# Nanobody variants against a putative quinol monooxygenase

The target is a putative quinol monooxygenase from Alteromonadaceae.

Target sequence: GRSDAFTRGGFAIMPHATAPLSLMLYVVEKEVSLKKIILSGYIDVPNDQIKLVKSALPKHIELTQQENGCLTFKVTQRTNEPNIFDVYEEFVDKEAFEKHQKRVSNSDWGIASKNALRHYVITEV

Starting nanobody, numbered sequentially rather than by an antibody scheme: QVQLQESGGGLVQPGGSLRLSCAASGTNIRYNYVGWYRQAPGKERELVASISILSSTKYAESVEGRFTISRDNVKNTLYLQMNSLKPEDTAMYYCRDDFSRSWGQGTQVTVSS

Predicted structure:
């Protein structure tokens, strides 16, 4: 949760008691147990689509790492199985993870990887 | 090849119920964002219900409380239970897998006395 908070607004608040309390109306988030979302596994890309998926991957990583709530994002092509890309992701909470999934489905990566088969384990920690 | 095949549509009286099914092959819907859309004649296709990879559900306001989306990961099948059907629910209903960007052929639901 936030230990800060500001609701100071203009001057309407002044006579009294200070101050800080006008901010007690802001939401205290500490009772919500935020669990990270961890996704690990791999995708299996059709052989004739490997080059397309590979070419879209650098931008996909860049955009994902810029998302609020992305803690870790790694995608690595296997050396001896070029159709297999290992995936490891950590997001701060469910909301961040689901926003990521929605952005990906509409992204260049989503288009490039649309025929890949996903094999994931998803956990909340 | 991803294939989605809807079934379960039909003609029903107002207040009745139908259960739509969408059998999927070539993809594992347990790892996908999937949903039901509908399109009435002359209207744009609209989202009816969706279920996320984390099994979070969302519904259009017009159907909330009456429709329930679910999936069976063993049968690889998405369902839409439709209760308290109204004439306004008349439409072609489509299954969609957002990951593969695939649509089914649709199943017609007609609510009419």
């Amino acid at each position: 949760g936030r230990s800060d908070a500001f609701t100071r607004g203009g001057f309407a608040i002044m006579p009294h008691a200070t101050a800080p309390l006008s901010l007690m109306l802001y939401v205290v988030e500490k009772e919500v147990s935020l669990k990270k979302i961890i996704l690990s596994g791999y995708i299996d890309v059709p052989n004739d689509q490997i080059k397309l998926v590979k070419s879209a991957l650098p931008k996909h990583i860049e955009l994902t790492q810029q998302e609020n709530g992305c803690l870790t994002f790694k995608v690595t092509q296997r050396t001896n199985e070029p159709n297999i890309f290992d995936v490891y992701e950590e997001f701060v909470d469910k909301e961040a993870f689901e926003k990521h999934q929605k952005r990906v489905s509409n992204s260049d990566w989503g288009i490039a990887s649309k025929n890949a088969l996903r094999h994931y384990v998803i956990t909340e920690v | 090849q991803v294939q989605l095949q809807e079934s379960g549509g039909g003609l029903v009286q107002p207040g009745g119920s139908l259960r739509l099914s969408c059998a999927a092959s070539g993809t594992n819907i347990r790892y996908n964002y999937v949903g039901w859309y509908r399109q009435a004649p002359g209207k744009e296709r609209e989202l009816v219900a969706s279920i996320s990879i984390l099994s979070s559900t969302k519904y259009a306001e017009s159907v909330e409380g009456r429709f329930t989306i679910s999936r069976d990961n063993v049968k690889n099948t998405l369902y839409l239970q439709m209760n308290s059907l109204k004439p306004e629910d008349t439409a072609m209903y489509y299954c969609r897998d957002d990951f593969s960007r695939s649509w089914g052929q649709g199943t017609q639901v007609t609510v009419s006395s």

All structures and binding effects described here are computed, and none has been measured.

## The CDR1 and CDR2 contacts and the CDR3 arginine

The first variant puts phenylalanine in place of both Tyr31 and Leu54 of the nanobody. Tyr31 lies against the target's strand residues Arg118 and Tyr120 and hydrogen-bonds to the Tyr120 backbone, while Leu54 rests on the target's helix at Lys94, Phe97 and Glu98. The pair is predicted to be harmless, and the start remains the working design. Phe31 keeps the packing and bonds to Arg118 through its own backbone, and Phe54 additionally reaches the target's Ile37 and Ile122. The broader contact brings no net gain.

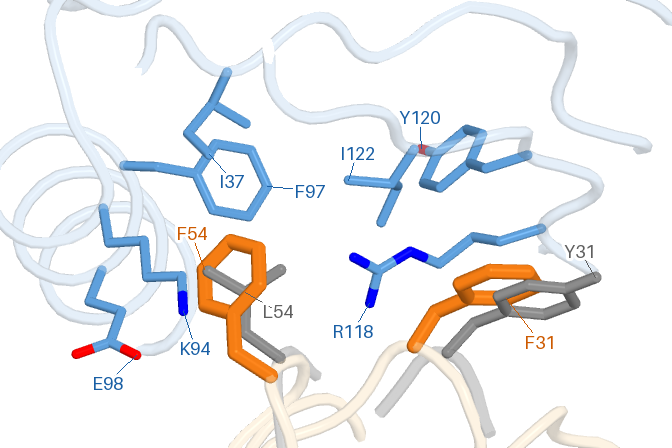
Phenylalanine in place of Tyr31 and Leu54 near target Phe97, Arg118 and Tyr120, with old side chains gray, new ones orange and target residues blue. Dashes in these pictures mark polar contacts in a single prediction; only those that persist from model to model count as bonds in the text.

Next come glutamate in place of Arg30, which has no lasting target contact, and glycine in place of Arg101, which hydrogen-bonds to the backbone of the target's Ser105. This variant ranks lower. It has no reliable pose, and either mutation could be responsible.

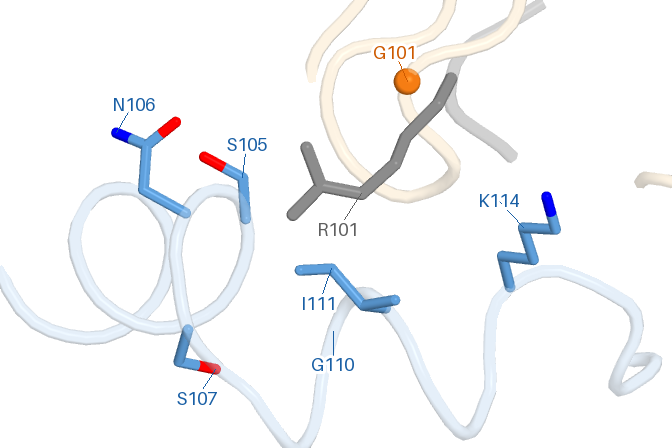
Glycine in place of Arg101, near target Ser105, Ile111 and Lys114.

Glycine in place of Arg101 is then tried alone, again removing the side chain that reaches the target's Ser105. It is predicted to be harmful, with the pose still uncertain, so the previous loss needs no contribution from Glu30. Arginine's long reach and hydrogen-bond donors probably help anchor CDR3.

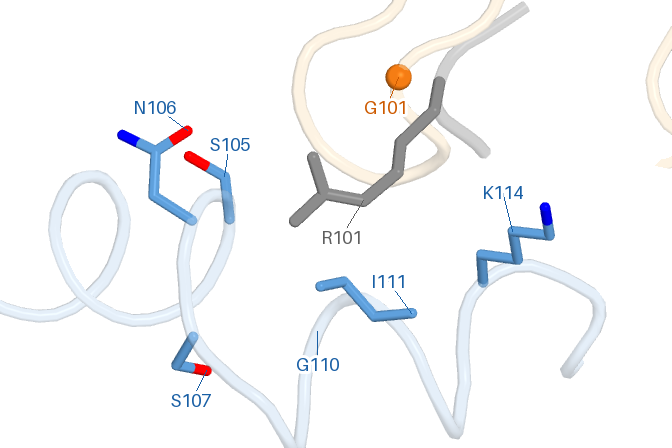
Glycine alone in place of Arg101, beside target Ser105 and Asn106.

In CDR2, threonine goes in place of Ser52, a hydrogen-bond partner of the target's Glu98. The ranking is about the same, so serine stays. Threonine keeps the bond and adds some packing on Glu98, which suggests that the shared hydroxyl matters more than the extra methyl.

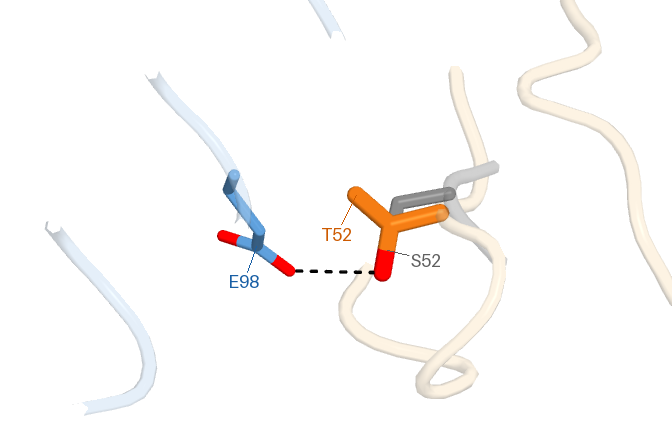
Threonine in place of Ser52, next to target Glu98.

Serine in place of Tyr31 removes the ring that lies on the target's Arg118 and Tyr120. The variant is predicted to bind better and becomes the working design. Ser31 packs on Arg118, with hydrogen bonds involving the backbones of both residues, and the nanobody's Asn28 now meets the target's Leu117. A small polar side chain may let CDR1 settle closer to the strand than an aromatic one does.

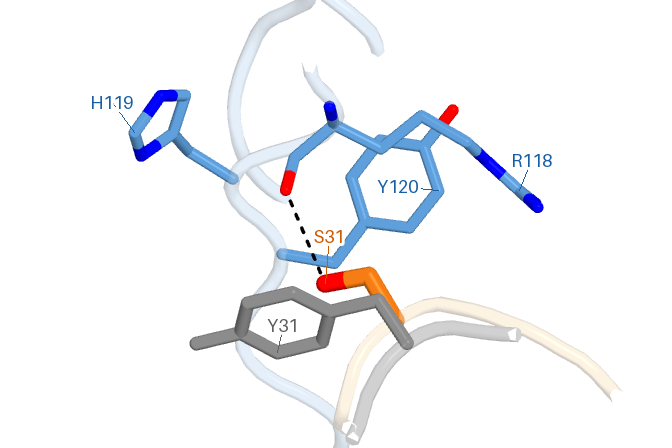
Serine in place of Tyr31, along target Arg118, His119 and Tyr120.

## CDR3 and the hydrophobic tip of CDR2

One variant puts lysine in place of both Phe99, which sits against the target's Ser113, Lys114 and Arg118, and Arg101, the partner of the target's Ser105. It ranks far lower and cannot be placed with confidence. Lys99 would bring positive charge to an already positive patch, and Lys101 may not reproduce arginine's hydrogen bonding, but the effects are not separated.

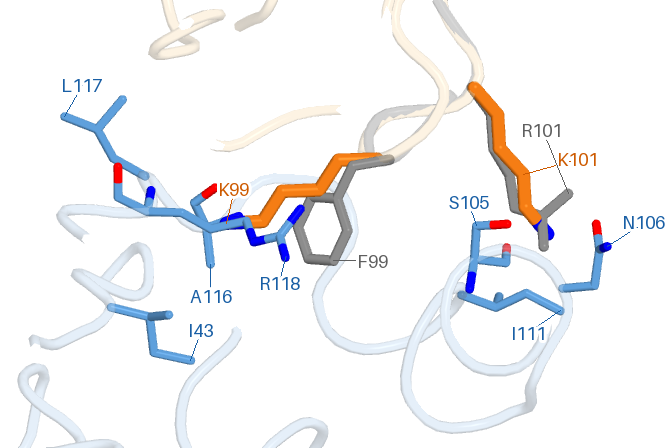
Lysine in place of Phe99 and Arg101, with the variant laid onto the earlier pose near target Ser105, Ile111 and Arg118.

Histidine in place of Asp98 is paired with tryptophan in place of Ser100. The old residues only graze the target, at Ser105 and Lys114 respectively. Predicted binding is much worse, and no dependable pose emerges. Such light contacts do not explain the loss, though two bulky rings could distort the short loop.

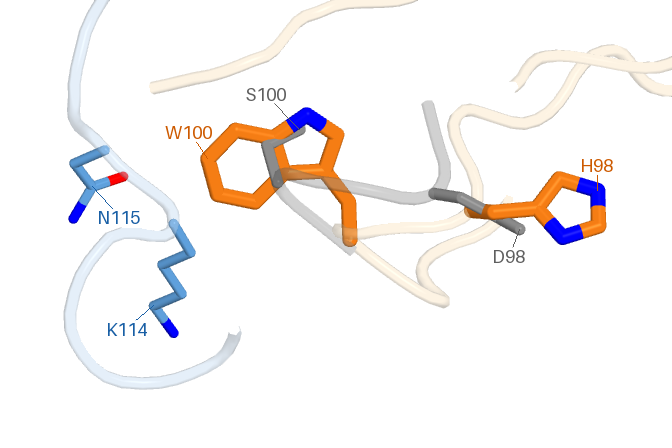
Histidine in place of Asp98 and tryptophan in place of Ser100, near target Lys114 and Asn115.

In the working design, Ile53 nestles among the target's Phe97, Gln101, Tyr120 and Ile122, and Leu54 covers its Ile37, Lys94, Phe97, Glu98 and Ile122. Tyrosine in place of Ile53 with threonine in place of Leu54 is predicted to be very harmful. The pose is unresolved. Tyrosine may be too large for this mostly hydrophobic patch between helix and strands, or threonine too short and polar.

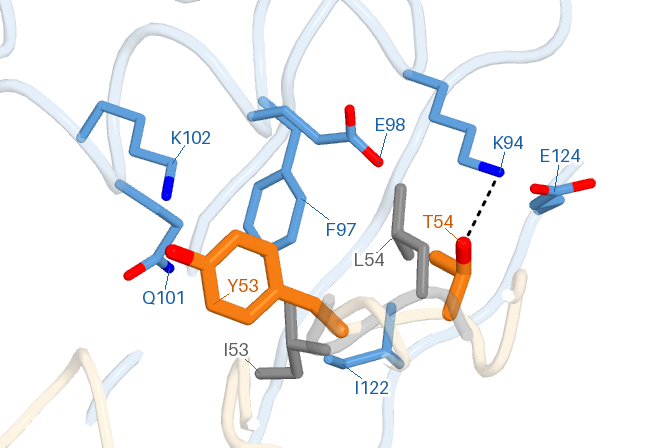
Tyrosine in place of Ile53 and threonine in place of Leu54, near target Lys94, Phe97 and Ile122.

Another variant has tyrosine in place of Thr27, which brushes the target's Leu117, and tryptophan in place of Phe99, which contacts its Ser113, Lys114 and Arg118. It falls far below the working design in rank and has no settled pose. Crowding by either larger side chain is plausible.

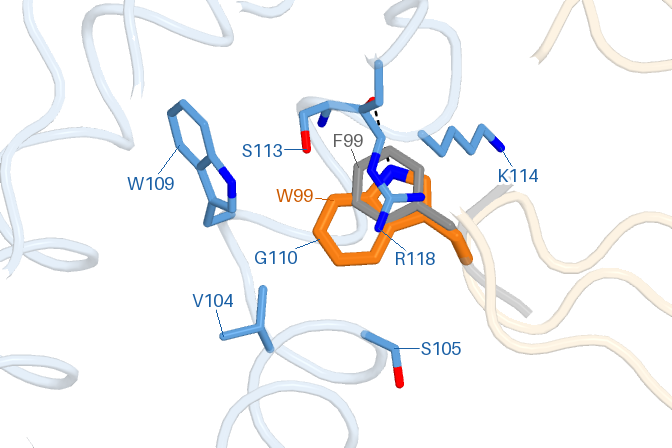
Tryptophan in place of Phe99, among target Ser113, Lys114 and Arg118.

Glycine in place of Ser100 removes a side chain that hardly meets the target's Lys114. This mutation is predicted to be helpful and joins Ser31 in the working design. Gly100 is just as peripheral, but other contacts shift. The nanobody's Arg101 gains packing on the target's Ile111, Ser31 trades its bonds with Arg118 for packing and a backbone bond at Tyr120, and Asn32 loses a bond to Arg118. Glycine's backbone freedom may allow a better seating of the loops.

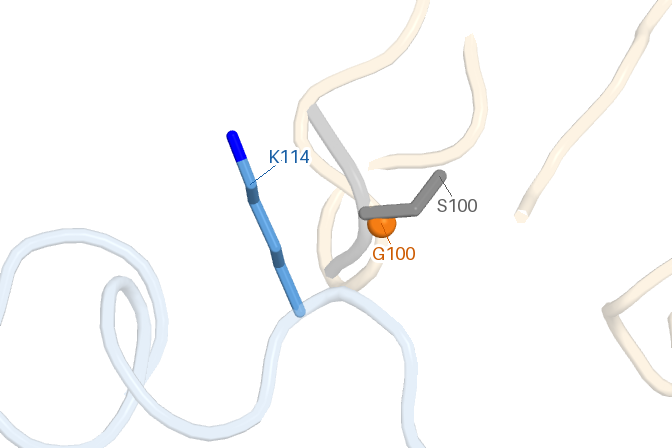
Glycine in place of Ser100, near target Lys114.

Phe99 now lies against the target's Gln101, Ser105 and Arg118, and the next variant has aspartate in its place. It is predicted to bind far worse. The nanobody adopts a different pose, with Asp99 against the target's Lys74 and hydrogen-bonded to Thr76. A negative charge might seem suited to Arg118, but the ring's broad surface appears to matter more.

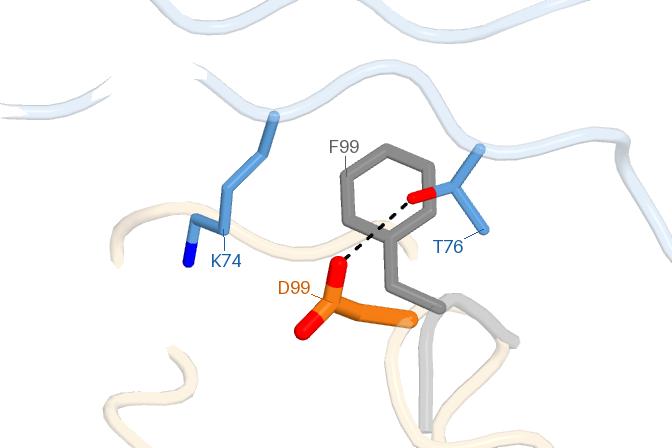
Aspartate in place of Phe99, with the old binder laid onto the new pose at target Lys74 and Thr76.

## Around the target's strands and neighbouring helix

Tryptophan goes in place of Asn32, a CDR1 residue with no persistent target contact in the working design. The variant ranks much lower, and its placement is uncertain. A residue that makes little contact does not necessarily have room for a large ring.

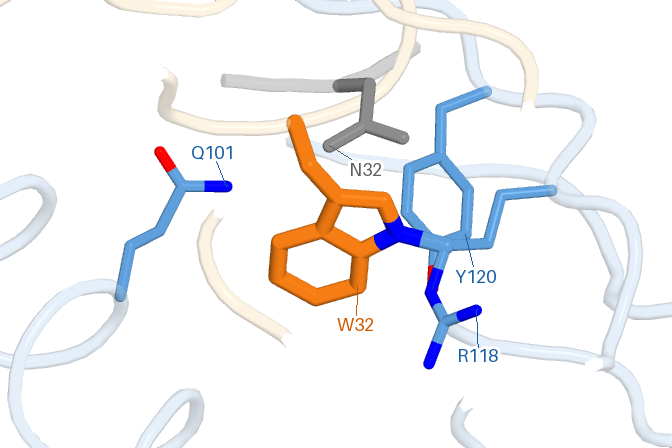
Tryptophan in place of Asn32, near target Gln101, Arg118 and Tyr120.

Arginine in place of Leu54 comes with histidine in place of Ser56. Leucine covers the patch around the target's Ile37, Phe97 and Ile122, and serine hydrogen-bonds to its Lys94. The combination is predicted to be strongly harmful and yields no reliable pose. A positive charge on a hydrophobic patch beside Lys94 is a likely problem, although histidine may contribute.

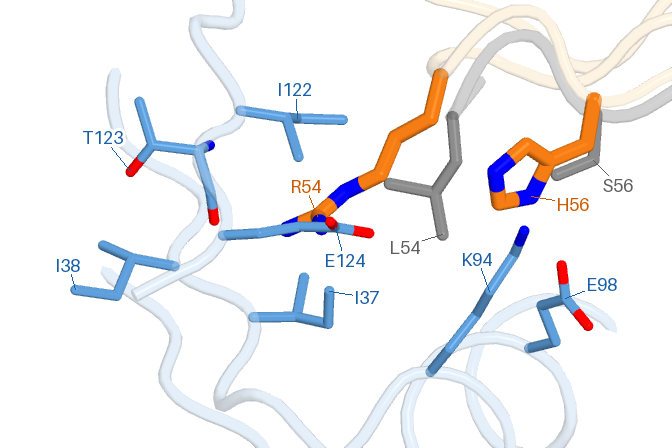
Arginine in place of Leu54 and histidine in place of Ser56, with the variant laid onto the earlier pose near target Ile37, Lys94 and Ile122.

The nanobody's Asn28 touches the target's Leu117 and bonds to the Arg118 backbone, while Ile53 sits among the target's Phe97, Gln101, Tyr120 and Ile122. With phenylalanine in place of Asn28 and valine in place of Ile53, predicted binding is far worse and the pose is in doubt. Phenylalanine lacks a hydrogen-bonding side chain and valine fills less space, either of which could explain the result.

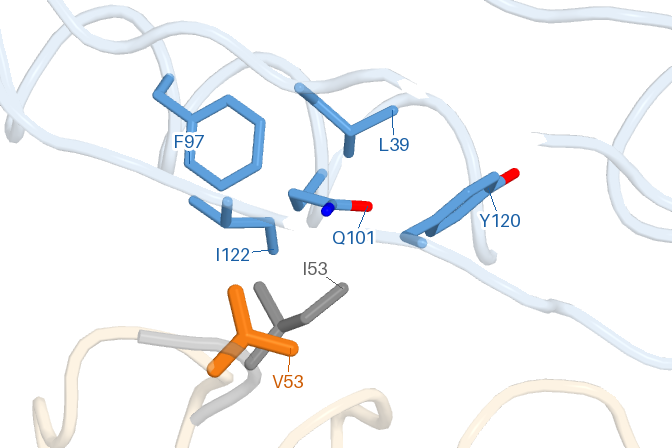
Valine in place of Ile53, facing target Phe97, Tyr120 and Ile122.

Phenylalanine in place of Leu54, on the patch around the target's Phe97, is now combined with histidine in place of Gly100, at the fringe of its Lys114. This variant ranks far lower and has no convincing pose. Phe54 is tolerated in the first variant, so suspicion falls on His100, though the surrounding design has also changed.

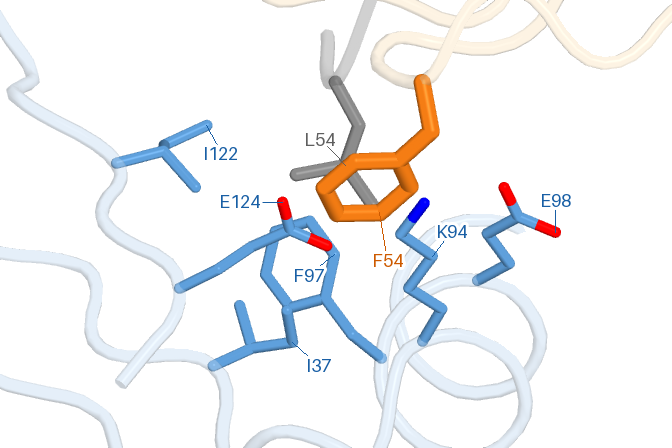
Phenylalanine in place of Leu54, near target Ile37, Phe97 and Ile122.

Methionine in place of Ile53 accompanies threonine in place of Ser56. The old residues contact the target's Phe97, Gln101, Tyr120 and Ile122, and its Lys94, respectively. The variant ranks higher, and both mutations enter the working design. Met53 keeps isoleucine's partners, while Thr56 loses the hydrogen bond and only skims Lys94. Flexible methionine may fit more snugly, but the contacts show no clear cause, and neither mutation is tested alone.

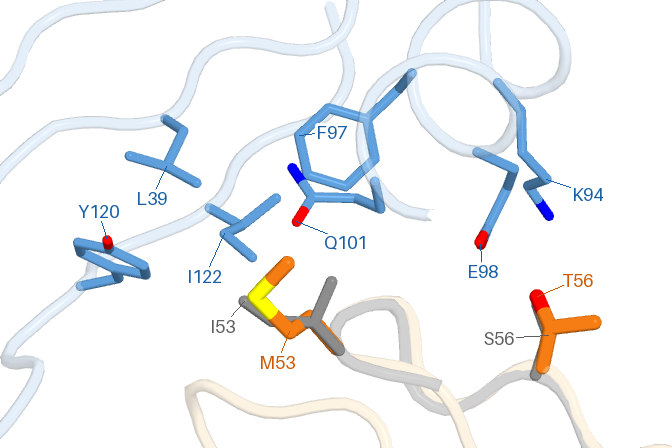
Methionine in place of Ile53 and threonine in place of Ser56, near target Lys94, Phe97 and Tyr120.

Tryptophan in place of Asn32, which has no steady partner, is next paired with serine in place of Gly100, which grazes the target's Lys114. The pair is predicted to be very harmful. Trp32 packs on the target's Arg118 and Thr56 gains a bond to its Glu98, but Ser31 loses its hold on Arg118 and Tyr120. Ser100 stays peripheral. The ring may be pushing CDR1 off the strand.

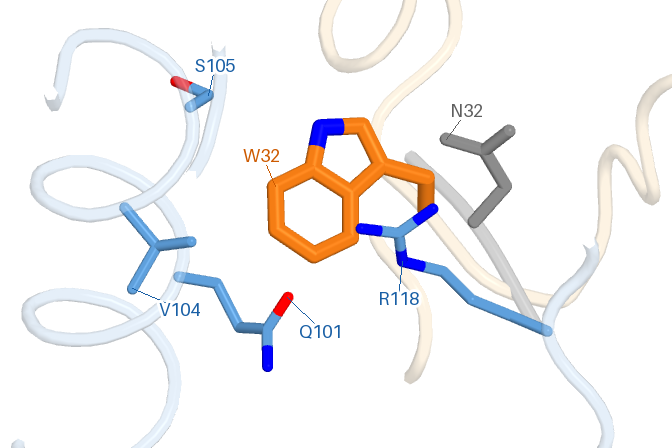
Tryptophan in place of Asn32, near target Gln101, Ser105 and Arg118.

Tryptophan in place of the non-contacting Asn32 is then tried with Gly100 retained. It ranks far below the working design, so tryptophan alone is enough for a large loss. The ring scarcely reaches the target's Arg118. The nanobody's Asn28 and Ser31 lose their bonds to the strand's backbone, and Leu54 leaves the target's Ile122. New contacts from Thr56 to target Glu98 and from Phe99 to target Val104 apparently do not compensate.

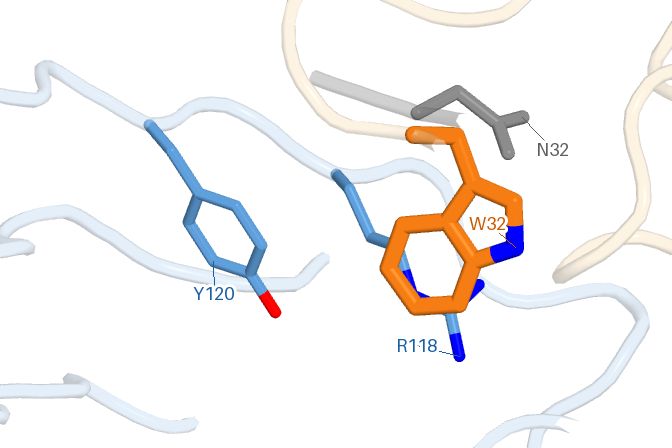
Tryptophan alone in place of Asn32, beside target Arg118 and Tyr120.

Methionine in place of Phe99, which rests on the target's Arg118, is combined with serine in place of Gly100, at the edge of its Lys114. The variant is predicted to bind much worse. Both positions keep those contacts, and Thr56 bonds to the target's Glu98, but Ser31 lets go of Tyr120 and Arg101 of Lys114. Losing the flat ring, the flexible glycine or both may shift the whole nanobody.

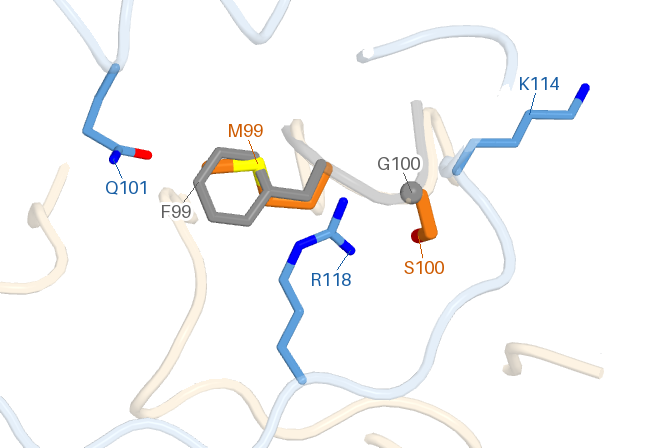
Methionine in place of Phe99 and serine in place of Gly100, near target Gln101, Lys114 and Arg118.

## The resulting interface

The best design carries serine in place of Tyr31, methionine in place of Ile53, threonine in place of Ser56 and glycine in place of Ser100. It ranks far higher than the start, and its predicted interface is confident.

Final sequence: QVQLQESGGGLVQPGGSLRLSCAASGTNIRSNYVGWYRQAPGKERELVASISMLSTTKYAESVEGRFTISRDNVKNTLYLQMNSLKPEDTAMYYCRDDFGRSWGQGTQVTVSS

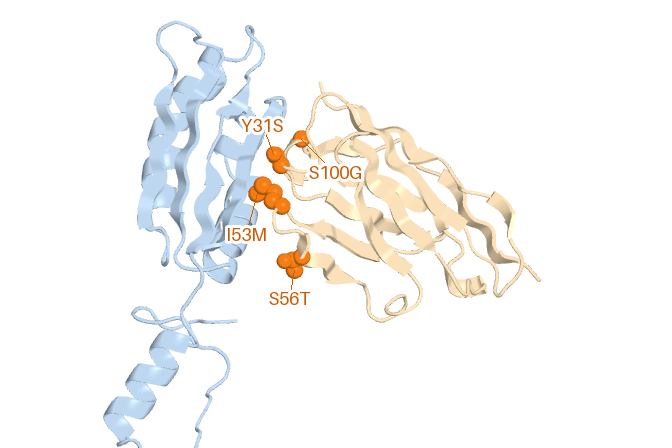
The final complex, with the target pale blue, the nanobody pale orange and side chains that differ from the start as orange spheres.

Along the target's strand, the predictions favor small polar CDR1 residues that reach the backbone: Asn28 at Arg118 and Ser31 at Tyr120. On the patch formed by the target's Ile37, Phe97, Tyr120 and Ile122, they favor the hydrophobic Met53 and Leu54, with a hydroxyl at nanobody position 52 for the target's Glu98. In CDR3, they favor Phe99 against the target's Arg118, glycine at 100, and Arg101 reaching the target's Ser105 backbone, Ile111 and Lys114.

The clearest mutations to avoid are tryptophan at 32, aspartate at 99 and glycine at 101, each predicted to be harmful alone. Paired mutations also argue, less directly, against bulk at 100, other replacements for Phe99, and polar or charged residues at 54.